# A nanobody against phosphopantetheine adenylyltransferase

One glutamate stood out on the target, phosphopantetheine adenylyltransferase from a Legionellales bacterium: it sat on a helix, held by both a tyrosine and an arginine of the starting nanobody. Every structure and change in binding described here was computed, not measured.

Target: MMKIAIFPGTFNPLTYGHINIAQRASSLFDEVIIAIAKKENEELLLTTKERLSISEDIFSEEKNITPIIFSGLVTDLAREKSSYFIIRGVRTIIDFDYESVMADMNKKLYPEIETVFLMPDEKFKNISSSLVREIAMLGGDISSFVPPSVKLALERKL

Starting nanobody: DVQLVESGGGLVQAGGSLRLSCAASGFTISNAVMYWGRQAPGKGREWVSGIFNVDDFTAYASSVKGRFTISRDNAKNTLYLQMNNLKPEDTALYYCVKVTPRGSFDDDEERDIRYWGQGTQVTVSS

Numbering ran sequentially along each chain, without an antibody scheme. Each round put substitutions into the best nanobody so far, the incumbent.

## Arg114His

We began in CDR3, where Arg114 formed a salt bridge with that glutamate, the target's Glu134. Against the starting design, Arg114His kept predicted affinity at baseline. Histidine hydrogen-bonded to Glu134, perhaps an adequate replacement, but arginine stayed.

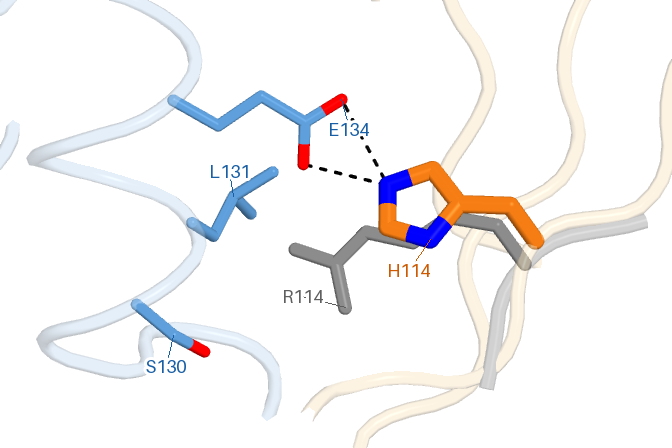
Arg114His near the target's Ser130, Leu131 and Glu134, with the old side chain gray, the new orange and the target blue. In every panel, a dashed line is a polar contact in that particular model; the description keeps to bonds found in a majority of the models.

## Asn53Gln

Asn53, in CDR2, grazed the target's Glu122 and Asn126. For predicted binding, Asn53Gln was neutral. Glutamine reached the backbone of the target's Lys123, apparently to little benefit, and was not kept.

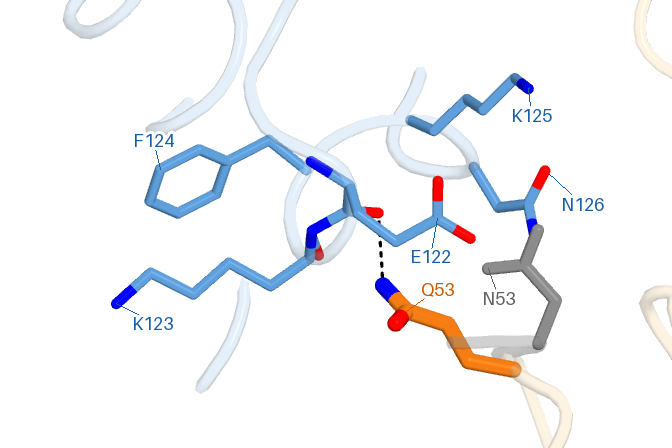
Asn53Gln beside target residues Glu122 through Asn126.

## Asp112Phe

Asp112, in CDR3, hydrogen-bonded to the target's Ser128. Asp112Phe reduced modelled engagement and left no reliable pose. A bulky ring probably suited this polar spot poorly.

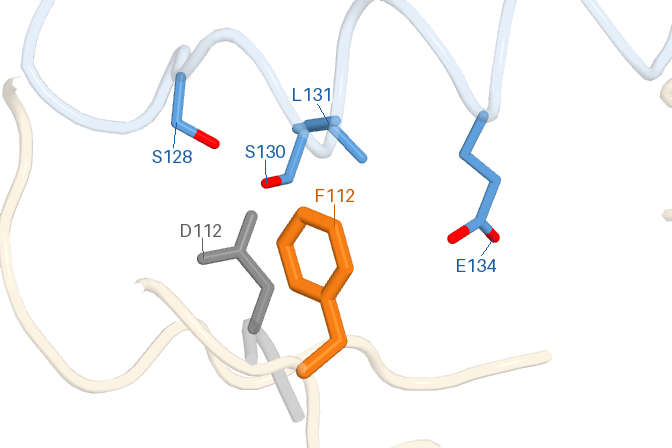
Asp112Phe near the target's Ser128, Ser130 and Glu134.

## Tyr35Phe and Asp108Met

Tyr35, in CDR1, hydrogen-bonded to the target's Glu134, while CDR3's Asp108 brushed Thr10 and Arg133. The predicted grip loosened sharply, and the pose became uncertain. Losing the tyrosine hydroxyl was a plausible cause, though not an isolated one.

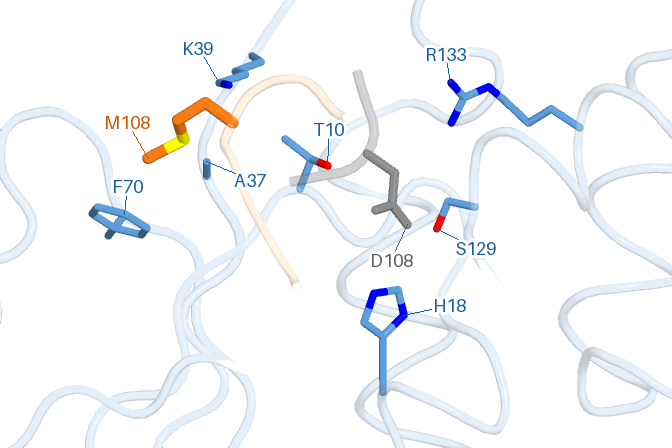
Asp108Met, laid onto the earlier pose, near the target's Thr10, Lys39 and Arg133.

## Asn53Ser

We returned to Asn53 and its faint contacts with the target's Glu122 and Asn126. Asn53Ser appeared favorable to binding in the model and became the incumbent. Serine only skimmed Asn126, so its own contacts explained little. Farther away, the binder's Phe105 gained packing on Ile21, and Asp108 a hydrogen bond to Ser128.

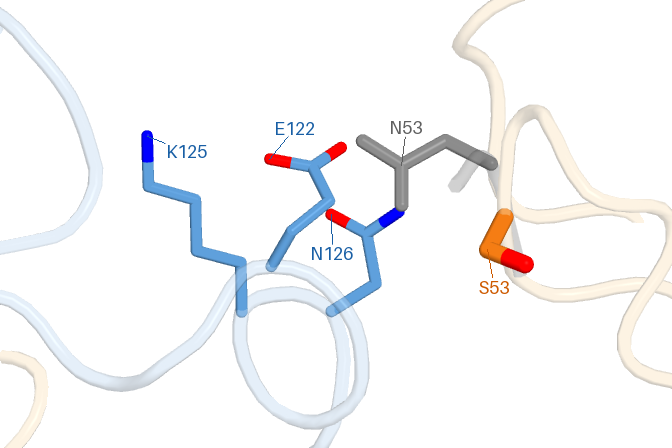
Asn53Ser near the target's Glu122, Lys125 and Asn126.

## Phe52Trp and Arg114Tyr

CDR2's Phe52 lay against the target's Leu131, Ile135 and Phe145, its backbone bonded to Asn126; Arg114 paired with Glu134. The takeaway was that predicted binding deteriorated. Tryptophan kept the packing but lost the backbone bond, and tyrosine gave up the salt bridge. Either loss could have mattered.

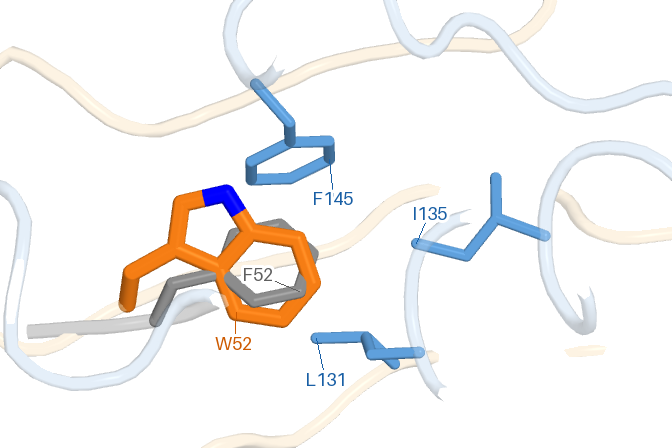
Phe52Trp against the target's Leu131, Ile135 and Phe145.

## Val33Phe and Tyr35Phe

In CDR1, Val33 rested on the target's Asn126, and Tyr35 bonded to Glu134. The pair greatly lowered predicted affinity, with no dependable pose. Suspicion again fell on the missing hydroxyl, although a ring at 33 might also have crowded the interface.

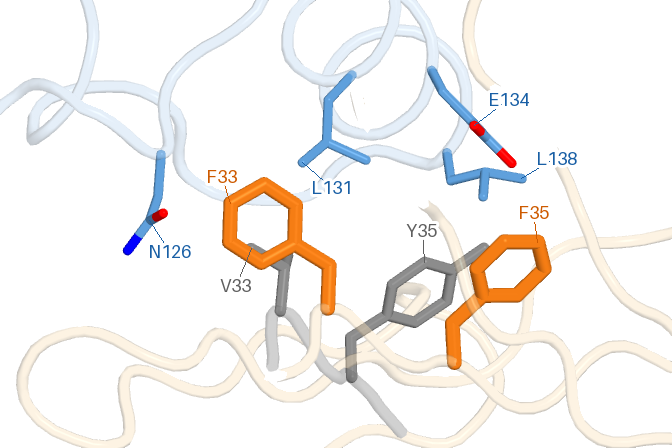
Val33Phe and Tyr35Phe near the target's Asn126, Leu131 and Glu134.

## Pro101Glu and Gly103Arg

Both CDR3 residues lightly touched the target's Arg91, and Gly103 also Asp95. For modelled binding, the pair was detrimental. Glutamate still only grazed Arg91, arginine leaned on Tyr98, and the binder's Asp108 lost Ser128. Replacing proline and glycine may have disturbed the loop's shape.

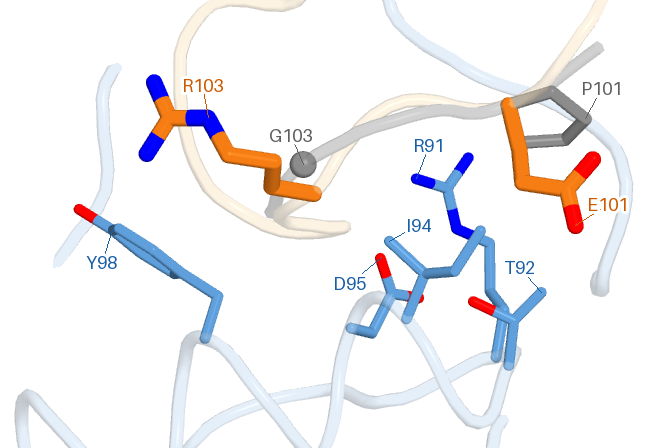
Pro101Glu and Gly103Arg near the target's Arg91, Asp95 and Tyr98.

## Ser104Glu, Asp106Asn and Arg114Val

Ser104 touched the target's Tyr98. Asp106 formed a salt bridge with Arg88, on a strand, but lay near the like-charged Glu99; Arg114 held Glu134. Predicted engagement fell far below the incumbent's. The pose shifted, both salt bridges vanished, and Glu104 made only glancing contacts. The blame could not be divided.

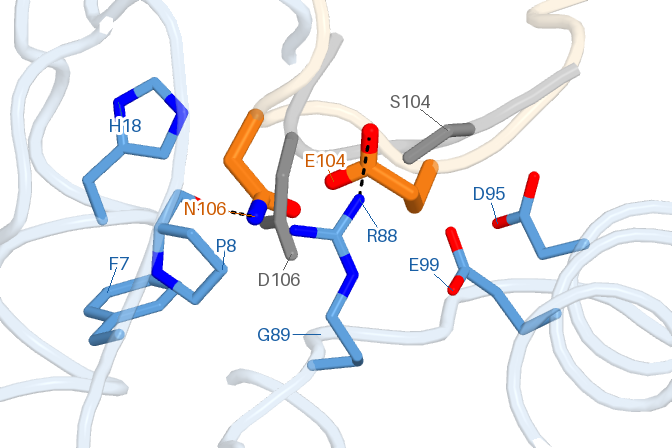
Ser104Glu and Asp106Asn near the target's His18, Arg88 and Glu99.

## Phe52Leu and Arg111Gln

Phe52 covered the target's Leu131, Ile135 and Phe145, whereas CDR3's Arg111 had no lasting contact. The modelled grip loosened. Gln111 found no partner either, and leucine kept Phe145 and the backbone bond but lost Leu131 and Ile135, suggesting it was too small for this hydrophobic patch.

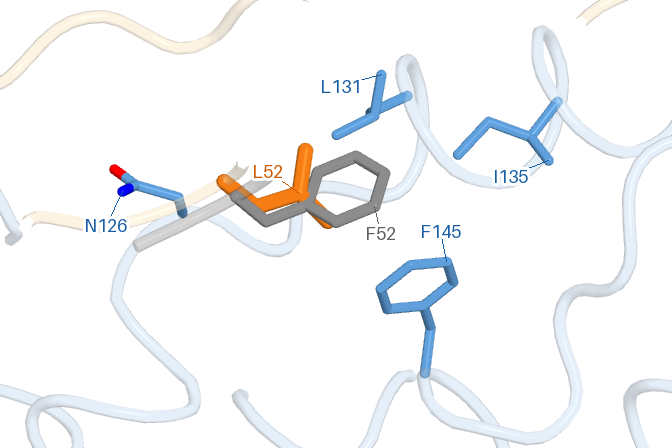
Phe52Leu near the target's Asn126, Leu131, Ile135 and Phe145.

## Asp106Phe and Glu110Asp

Asp106 engaged the target's Phe7, Thr10, Arg88 and Gly89; Glu110 touched nothing consistently. The pair seemed unfavorable to predicted binding. Asp110 remained unengaged, Phe106 merely rested on Arg88, and the neighboring Phe105 lost His18's hydrogen bond and Ile21. The ring probably disrupted a polar network.

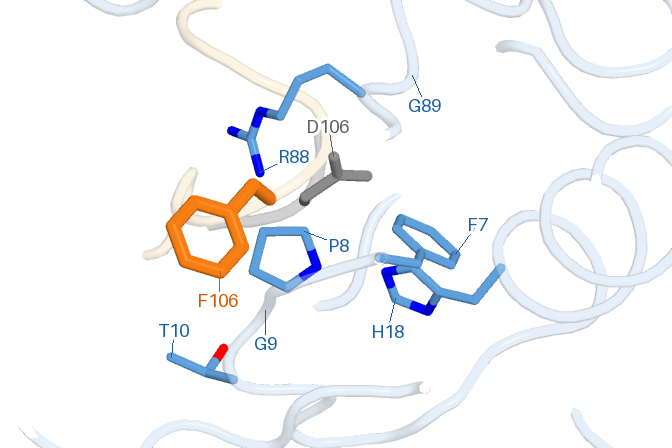
Asp106Phe near the target's Phe7, Thr10, His18 and Arg88.

## Tyr35Met and Phe105Met

Tyr35 held the target's Glu134, and Phe105 nestled among Gly17, His18, Ile21, Gly89, Arg91 and Pro120. Here, predicted binding deteriorated badly, and no trustworthy pose emerged. Flexible methionines presumably could not replace the hydroxyl, the flat ring, or both.

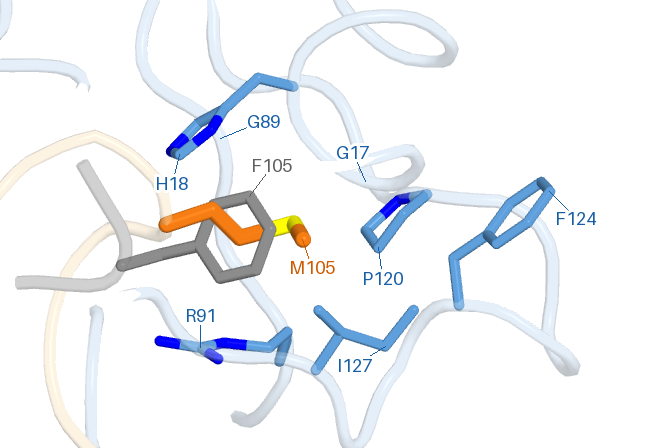
Phe105Met near the target's Gly17, His18, Arg91 and Pro120.

## Ala59Glu and Asp107Leu

Ala59 touched the target's Phe145, while CDR3's Asp107 now bonded to the Thr10 backbone and paired with Arg88. Together the substitutions raised predicted affinity and were carried forward. Glu59 hydrogen-bonded to the backbone of Asp141, despite their like charges, and Leu107 lay against Pro8, Gly9 and Arg88. New packing may have outweighed the lost salt bridge, but neither substitution was tested alone.

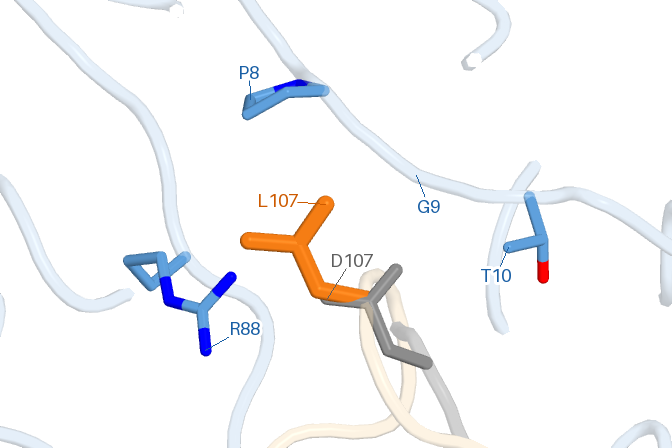
Asp107Leu near the target's Pro8, Gly9, Thr10 and Arg88.

## Val33Ser, Pro101Val and Arg102Asp

Val33 rested on the target's Asn126, Pro101 brushed Arg91 and Asn126, and Arg102 brushed Arg91 and Asp95. For computed binding, the trio was strongly detrimental. Ser33 bonded to the Asn126 backbone and Val101 gained packing, so the contacts offered little explanation. Placing Asp102 near the target's Asp95 may have introduced repulsion.

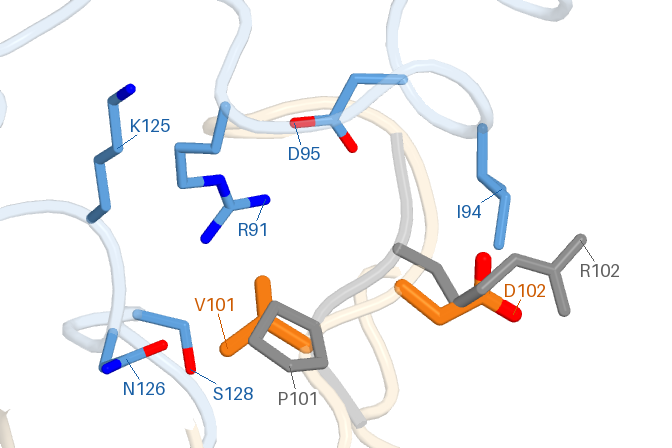
Pro101Val and Arg102Asp near the target's Arg91, Asp95 and Asn126.

## Ser104Lys, Leu107Ala and Asp112Ala

Ser104 hydrogen-bonded to the target's Arg88 and Glu99, Leu107 covered Pro8, Gly9 and Arg88, and Asp112 bonded to Ser128. Modelled engagement dropped steeply. Lysine only leaned on Tyr98, and the alanines scarcely reached the target. The accumulated losses probably explained the fall.

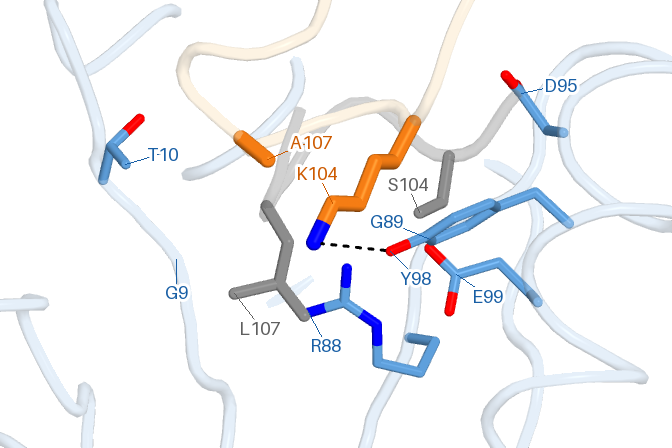
Ser104Lys and Leu107Ala near the target's Arg88, Tyr98 and Glu99.

## Tyr35Lys, Phe105Leu and Asp112Asn

Tyr35 contacted the target's Glu134 and Leu138, Phe105 filled the hollow by His18, and Asp112 held Ser128. The predicted grip loosened drastically, leaving no credible pose. Lysine could in principle have paired with Glu134, but disturbing three contact points at once was apparently too much.

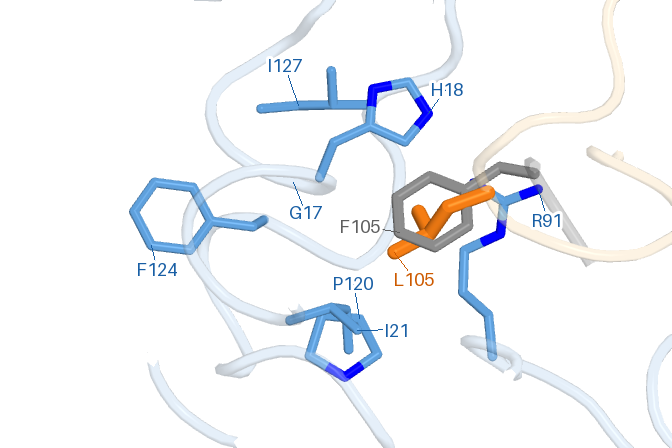
Phe105Leu near the target's Gly17, His18, Ile21 and Arg91.

## Pro101Val, Asp106Asn and Asp108Pro

Pro101 skimmed the target's Arg91 and Asn126, Asp106 engaged Phe7, Thr10 and Arg88, and Asp108 had no persistent partner. This combination appeared favorable to predicted binding and became the incumbent. Val101 packed against Arg91 and Pro108 against Tyr98. Asn106 hydrogen-bonded to His18 and the Pro8 backbone, while the binder's Gly103 gained a backbone bond to Arg91.

The loop seemed to have resettled. Pro101Val and Asp106Asn had each appeared in much poorer variants, so their value probably depended on their company.

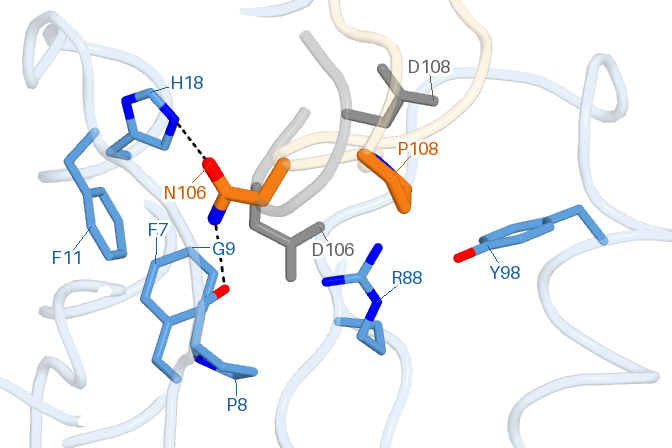
Asp106Asn and Asp108Pro near the target's Pro8, His18, Arg88 and Tyr98.

## What the target wanted

That incumbent was the overall best, with a confidently modelled interface and far better predicted binding than the start. It carried Asn53Ser, Ala59Glu, Pro101Val, Asp106Asn, Asp107Leu and Asp108Pro.

Final nanobody: DVQLVESGGGLVQAGGSLRLSCAASGFTISNAVMYWGRQAPGKGREWVSGIFSVDDFTEYASSVKGRFTISRDNAKNTLYLQMNNLKPEDTALYYCVKVTVRGSFNLPEERDIRYWGQGTQVTVSS

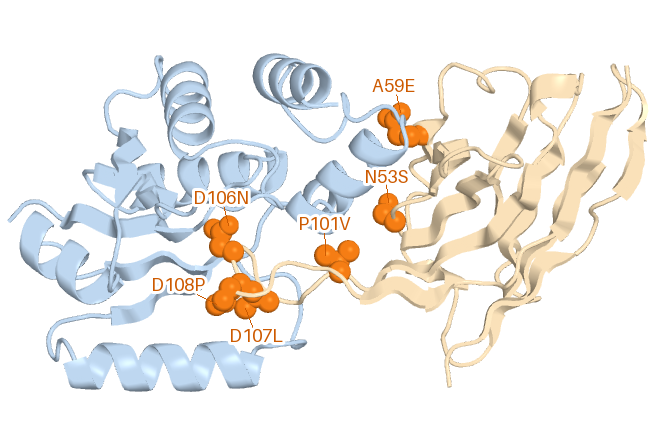
The final complex, with the target pale blue, the nanobody pale orange and substituted side chains as orange spheres.

On one side of the site, the predictions favored tyrosine at binder position 35 and arginine or histidine at 114, facing the target's Glu134. Beside them, Phe52, Phe57 and the framework's Trp47 covered the hydrophobic surface of Leu131, Ile135, Leu138 and Phe145. Serine was preferred at 53.

On the other side, they favored a closely fitted CDR3: Arg102 paired with the target's Asp95, glycine at 103 along the Arg91 loop, serine at 104 by Glu99, phenylalanine at 105 by His18, and aspartate at 112 by Ser128. Position 106 suited a small polar side chain, with leucine and proline at 107 and 108 against Tyr98.

The predictions argued against a bulky ring at 112 and, from combined substitutions only, against a ring at 106, resizing Phe52, long charged side chains at 103 or 104, and replacing Phe105 or Tyr35. Every variant lacking that tyrosine lost its reliable pose.